Scientist: The target is a bacterial DUF493 domain-containing protein: MEETENKLHLEYPCAWIYKIIGTDEDEMRMAIDEIIQDRNCLVTFSRSSRNNSYRCLNVEVIVESESHRQTLYELLKAHRAIKIIL

The starting binder is a nanobody, numbered sequentially along its chain: DVQLVESGGGLVHPGGSLRLSCAASGRTDGIVLMGWFRQAPGKDREFVAAILWKSGRPYYADSVQGRFTISRDNDKNSVYLQMNSLKPEDTAVYYCAAFLRRISGGRYVFIDYWGRGTQVTVSS

This is the structural model for those sequences.
Amino acid sequence: MEETENKLHLEYPCAWIYKIIGTDEDEMRMAIDEIIQDRNCLVTFSRSSRNNSYRCLNVEVIVESESHRQTLYELLKAHRAIKIIL
Amino acid sequence: DVQLVESGGGLVHPGGSLRLSCAASGRTDGIVLMGWFRQAPGKDREFVAAILWKSGRPYYADSVQGRFTISRDNDKNSVYLQMNSLKPEDTAVYYCAAFLRRISGGRYVFIDYWGRGTQVTVSS
């Protein structure tokens, strides 16, 4: 088991916000439903690009552990509807 | 408690193939997803692939997309990773992970279990 010193230390459970960017809000919302699978997840529109080519959504989730937080990040990152995750 | 046992690792030449297996046993009710992570010496553990248990939809890291295929066998409580076109940068210890939602103390909790890992070495 690798021992690491992380700069970020969170006390779980805690609220976490994923900022995701894509081109199709409906597909992005479907991705969130599939991956997060939490009806208490709050999704809010953040902004669109200057020419409305992109949508930015905030996805607020109660994460239970570092592994939970990191896994959700990776699944969102890998979904075809999500072009960028911040 | 869930136990995960990986198998199928080994030494292979570049361009070769390996198939990893992971069998879950114990209290496996409530699995949300299973997947594979890997860790090369001196590097952070990184995501490789995952499969959502309910839908069966797979997800892959960019670095393995098109070369690796994750699948599951419901009868055997198992998940598999078919690794094709292996490259030296795929060398790592591969860990199986299972993520479950359970009720504990009157609330849902998200619990993760990890296997011991299996070594994959891609070398000339």

How does it sit?

Colleague: Every structure and outcome here is computed; none is measured. The binder's CDR2 meets target E34 and the patch around L75, framework F47 rests on target E74 and L75, and CDR3 reaches target Q37 and the stretch from E64 to T71.

Scientist: Take binder changes K54G and F110W. K54 has no lasting contact, and F110 lies against target E64 and H68. Is that better, worse or the same?

Colleague: About the same in the prediction, so the baseline stays. G54 remains out of contact, and the larger ring meets the same residues.

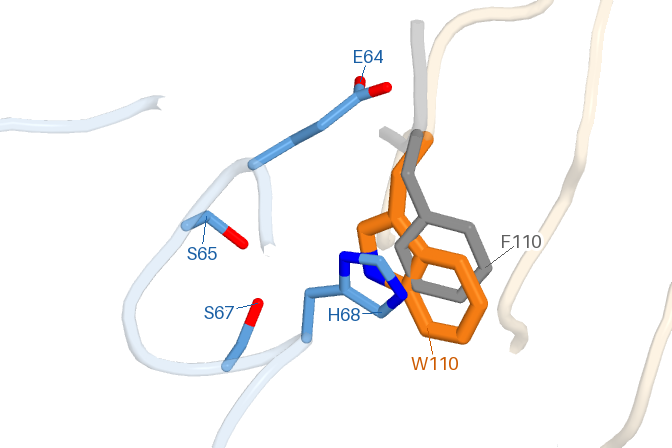
F110W beside target E64, S65, S67 and H68, with the old side chain gray, the new one orange and target residues blue. Throughout, dashed lines are the polar contacts of just the one model drawn; some don't hold up in repeat predictions, and the text doesn't count them.

Scientist: Binder R57 forms a salt bridge with target E34. Y59 hydrogen-bonds to E34 and nestles against I35, L75, A78 and H79. Do R57Q and Y59M weaken binding?

Colleague: Yes, greatly, the prediction says, and no reliable placement emerges. Losing both the charge and the phenol ring probably undermines the hold around E34, though their shares are unclear.

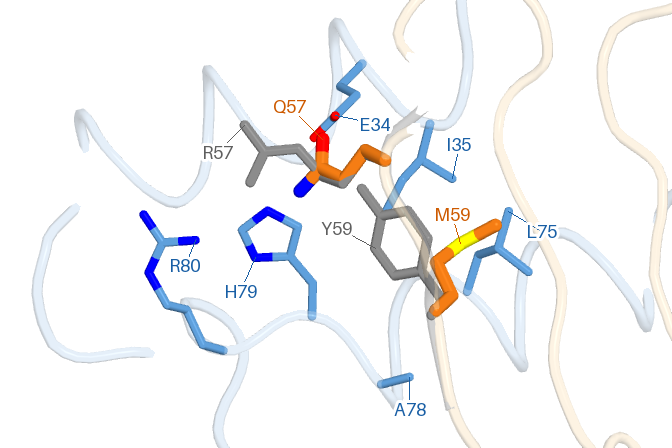
Y59M and R57Q, laid onto the earlier pose, near target E34, I35, L75 and R80.

Scientist: Would Y59P, F99W and Y108W bind less well? Besides Y59, that replaces F99, against target S67 and T71, and Y108, which grazes E64.

Colleague: Yes, less well, as modelled, and the pose is uncertain. Proline cannot supply tyrosine's hydroxyl or reach, but either tryptophan could also contribute.

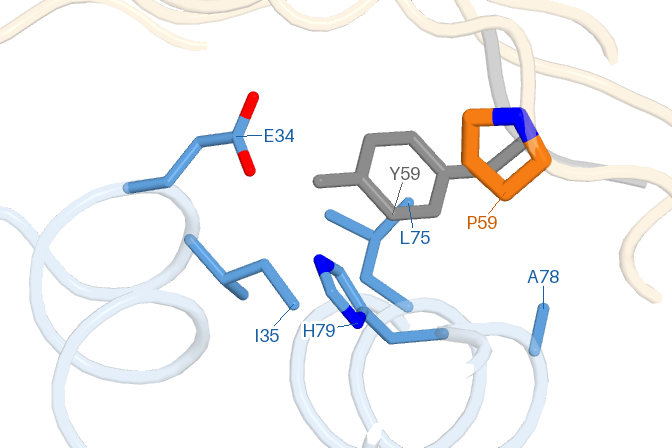
Y59P near target E34, I35, L75, A78 and H79.

Scientist: Are F110W and D112E worth it? F110 sits against target E64 and H68, and D112 hydrogen-bonds to S67.

Colleague: Probably, yes. A gain is predicted, making this the baseline. W110 keeps those neighbors, while E112 hydrogen-bonds to target S65, S67 and the H68 backbone. Binder R101 gains a salt bridge to target D38, though F99 loosens. Glutamate's reach may help, but neither change is tested alone.

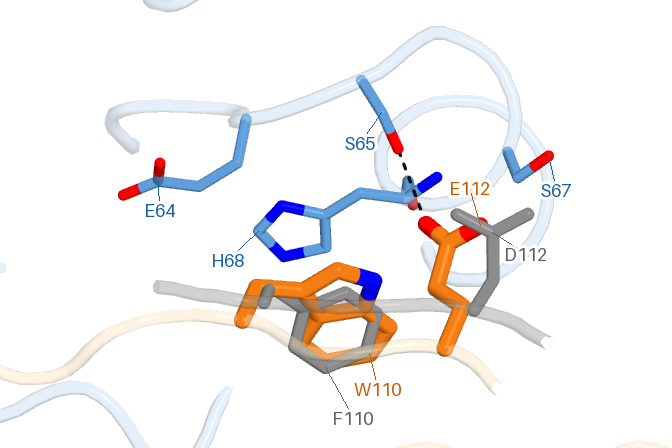
F110W and D112E beside target E64, S65, S67 and H68.

Scientist: With Y59I and F99L, would binding strengthen? Y59 still spans target E34 and the L75 patch; F99 now only brushes T71.

Colleague: No, it is expected to weaken sharply, with no dependable pose. Isoleucine is hydrophobic but lacks a ring and hydroxyl, a plausible cause, although F99L comes with it.

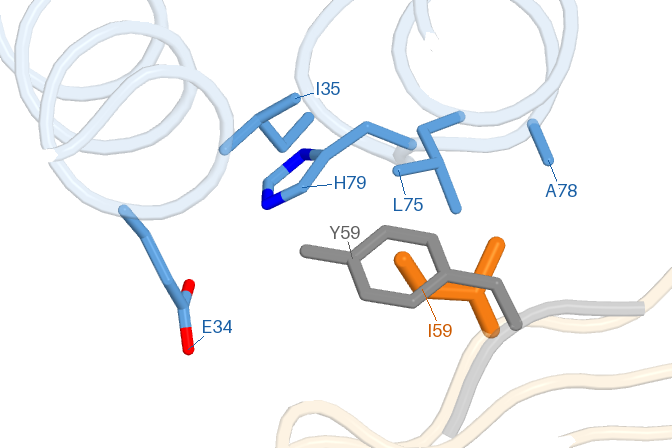
Y59I near target E34, I35, L75, A78 and H79.

Scientist: How do Y59P and W110F compare with the baseline? They replace that same tyrosine and the ring against target E64 and H68.

Colleague: Worse, by prediction. P59 touches target E74 and L75 but has no bond to E34, and F110 keeps only H68. Binder F37 and D44 find new contacts while F47, R57 and R101 lose some, suggesting the binder shifts without its tyrosine.

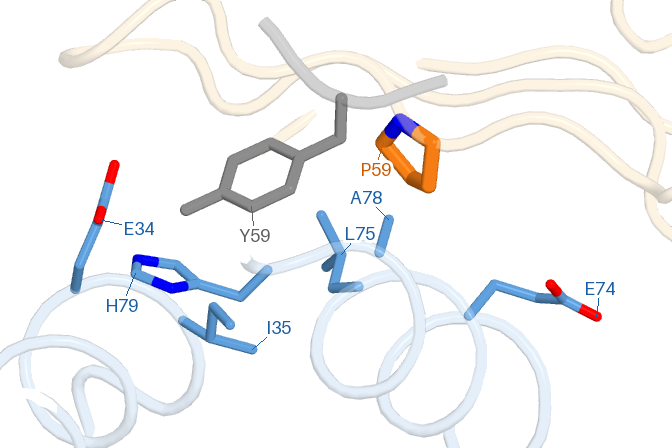
Y59P near target E34, E74, L75 and H79.

Scientist: Binder V32 skims target Q37, and E112 bonds to S65, S67 and H68. Do V32A and E112D weaken binding?

Colleague: No, predicted binding looks unaffected, and the baseline stands. D112 bonds only to S67, while A32's backbone bonds to Q37 and binder F99 regains target T71. These may offset each other, or glutamate's extra bonds may matter little.

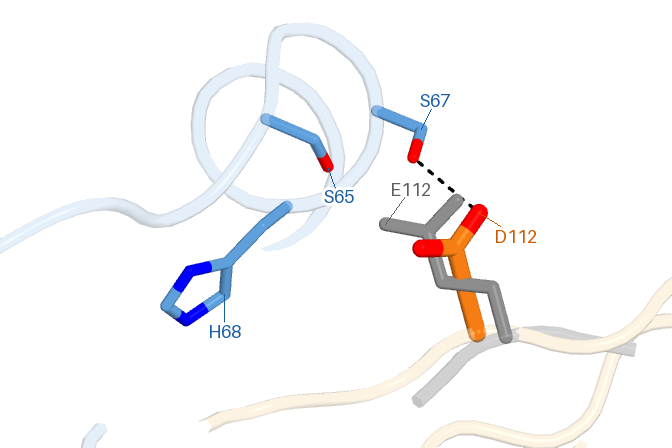
E112D beside target S65, S67 and H68.

Scientist: Would V32A alone, at that light contact with target Q37, bind less well?

Colleague: No, about as well in the model, so it isn't kept. Alanine also just grazes Q37. Binder R101 loses its salt bridge to target D38, apparently at little cost.

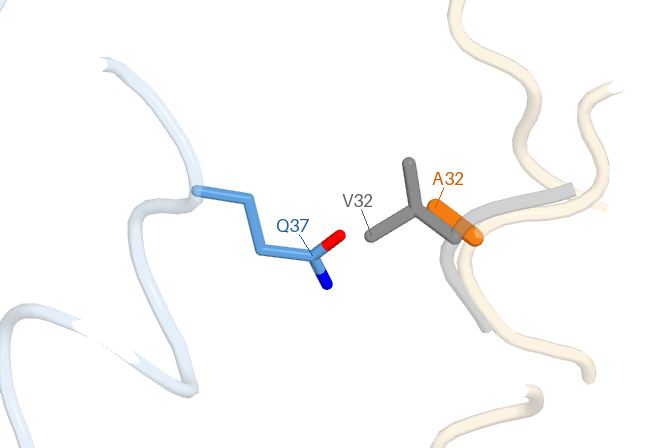
V32A beside target Q37.

Scientist: Is R57Y worth it? The arginine lies along target E34 and pairs with its charge.

Colleague: Probably not; binding is predicted to fall. Tyrosine merely brushes target R80, and binder L33 leaves target T71. This single change suggests that E34 wants a positive partner here.

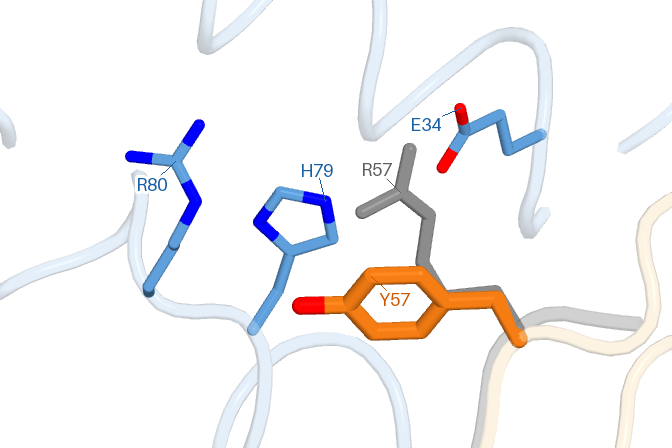
R57Y near target E34, H79 and R80.

Scientist: Binder V109 makes no consistent contact. Would V109P strengthen binding?

Colleague: Yes, it is predicted to, and this becomes the baseline. Proline only grazes target E64, while binder V32 settles against Q37. Since proline restricts the backbone, it may steady CDR3 in a useful shape.

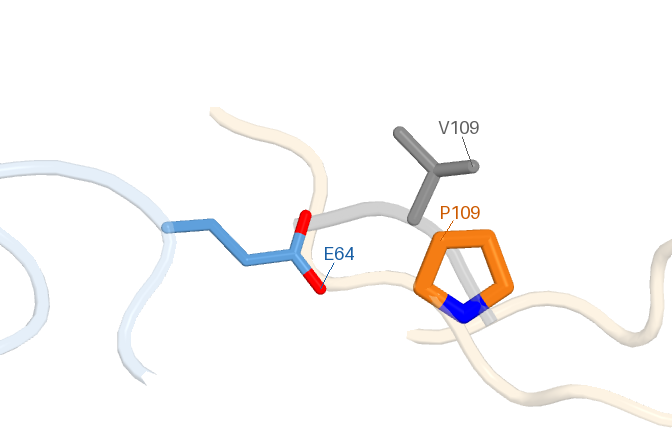
V109P beside target E64.

Scientist: Are I31L and V32A better, worse or the same? I31 has no stable contact, and V32 now rests on target Q37.

Colleague: Much the same, as computed, so neither is kept. L31 stays clear and A32 touches Q37 more lightly, so that packing seems dispensable.

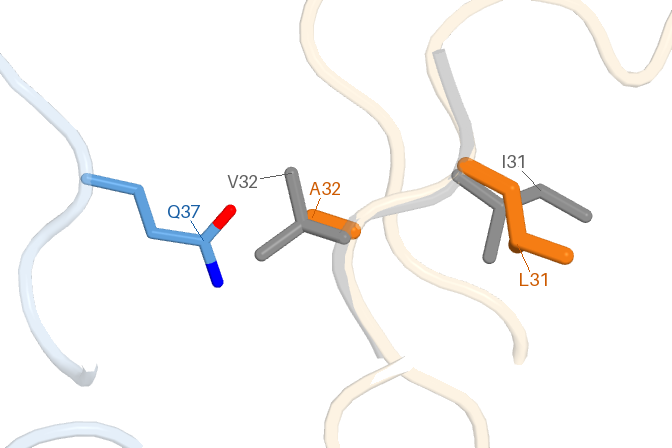
V32A and I31L near target Q37.

Scientist: Binder L52 leans on target E34, Y108 now hydrogen-bonds to R39, and P109 skims E64. Do L52R, Y108F and P109G weaken binding?

Colleague: Yes, a large drop is predicted. R52 bonds to target Q37 and the E34 backbone, but F108 loses R39, G109 makes no lasting contact, and binder R101 loses target D38. A floppier loop, the missing hydroxyl or the new charge could each be responsible.

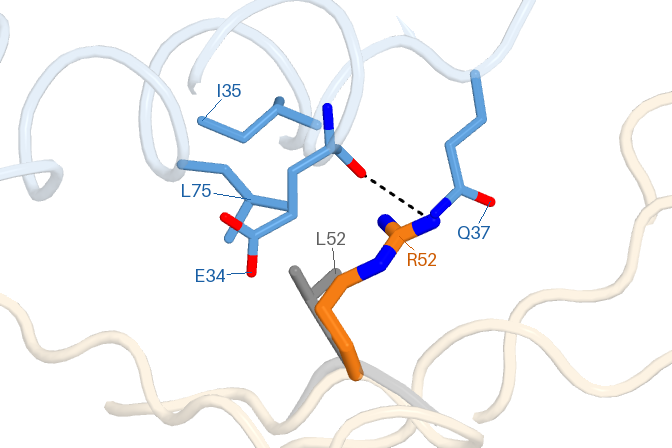
L52R near target E34, I35, Q37 and L75.

Scientist: Would R101G bind less well? R101 bonds to the backbone of target I36 and Q37 and forms a salt bridge with D38.

Colleague: Yes, less well, the model indicates. Glycine keeps none of those contacts, and binder V32 slips from Q37. Since losing D38 was tolerated earlier, the backbone bonds may matter more, or glycine may loosen the loop.

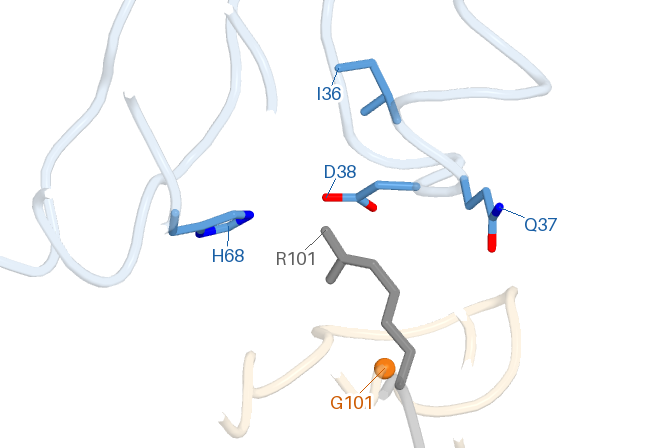
R101G near target I36, Q37, D38 and H68.

Scientist: Are V32A, L100I and I103Y worth it? V32 rests on target Q37; the others have no persistent contact.

Colleague: Probably, yes. Stronger binding is predicted, and all three enter the baseline. A32's backbone bonds to Q37, while I100 and Y103 stay off the target. Binder F37, L52 and F99 gain packing with target T71, L75 and S67, respectively, though salt bridges to target D38 and K77 go. The binder may seat better, but the contacts don't reveal which change is responsible.

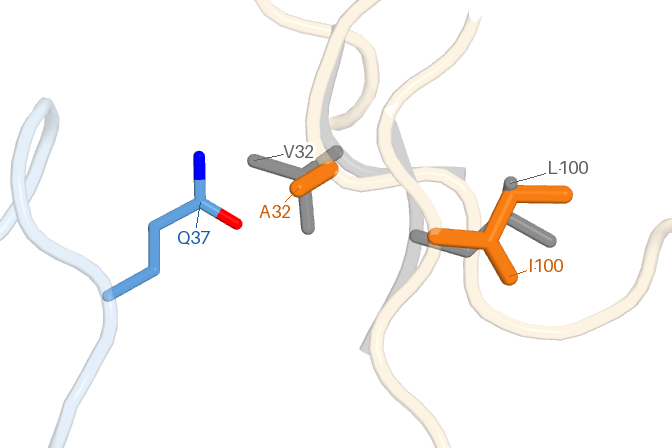
V32A and L100I near target Q37.

Scientist: Would L52F, R57E and P109V strengthen binding? L52 touches target E34 and L75, R57 pairs with E34, and P109 now presses against E64.

Colleague: No, it would weaken greatly, by prediction. F52 adds target I35, but E57 hardly meets E34, V109 only grazes E64, and binder S55 loses its bond to E34. Repulsion between the glutamates is a likely contributor, as is losing the proline.

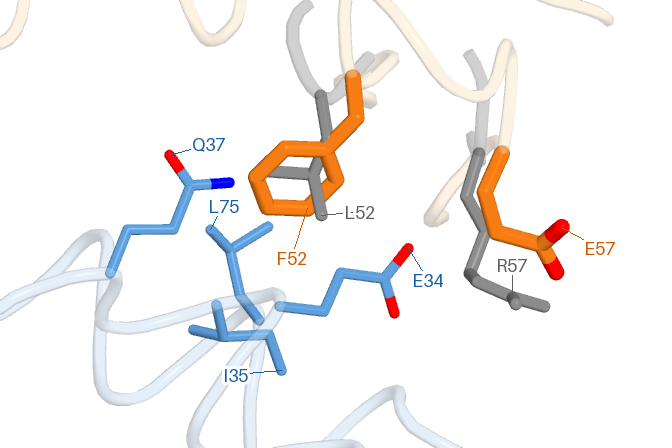
L52F and R57E near target E34, I35, Q37 and L75.

Scientist: Binder S55 hydrogen-bonds to target E34, and E112 to S65 and S67. Are S55N and E112H better, worse or the same?

Colleague: Far worse, as predicted. N55 keeps E34, and H112 bonds to S65 but only rests against S67. Binder F37, L52 and F99 lose packing with target T71, L75 and H68, though F99 picks up T71. A bulky ring may suit the serines less than a carboxylate does, but S55N could share the blame.

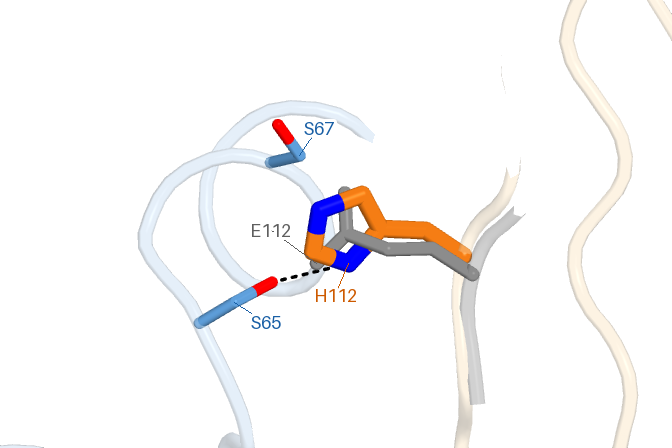
E112H beside target S65 and S67.

Scientist: Which design comes out best?

Colleague: The one carrying V32A, L100I, I103Y, V109P, F110W and D112E. It has a confidently modelled interface and is predicted to bind far better than the start: DVQLVESGGGLVHPGGSLRLSCAASGRTDGIALMGWFRQAPGKDREFVAAILWKSGRPYYADSVQGRFTISRDNDKNSVYLQMNSLKPEDTAVYYCAAFIRRYSGGRYPWIEYWGRGTQVTVSS

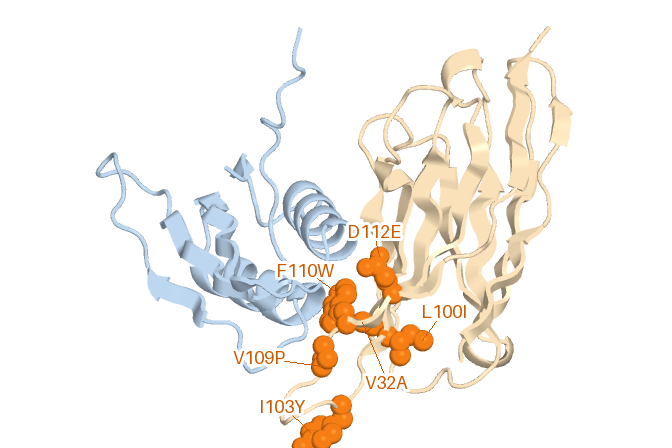
The final complex, with the target pale blue, the binder pale orange and side chains that differ from the start as orange spheres.

Scientist: So what does this target want?

Colleague: The predictions favor surrounding target E34 with a positive charge at binder 57 and hydrogen-bond donors at 55 and 59. Tyrosine at 59 also covers the patch around target L75, alongside binder F47 and L52. Every design replacing it fares worse, though always with other changes.

In CDR3, they favor arginine at 101 for the target's Q37 backbone, proline at 109, an aromatic ring at 110 against target H68, and an acidic residue at 112 for target S67. Binder R107 pairs with target E64 in both the starting and final designs, but is never varied. Positions 31, 32 and 54 appear tolerant of the changes tried. Avoid removing the positive charge at 57 or putting glycine at 101, and be wary of replacing Y59, P109 or the acid at 112.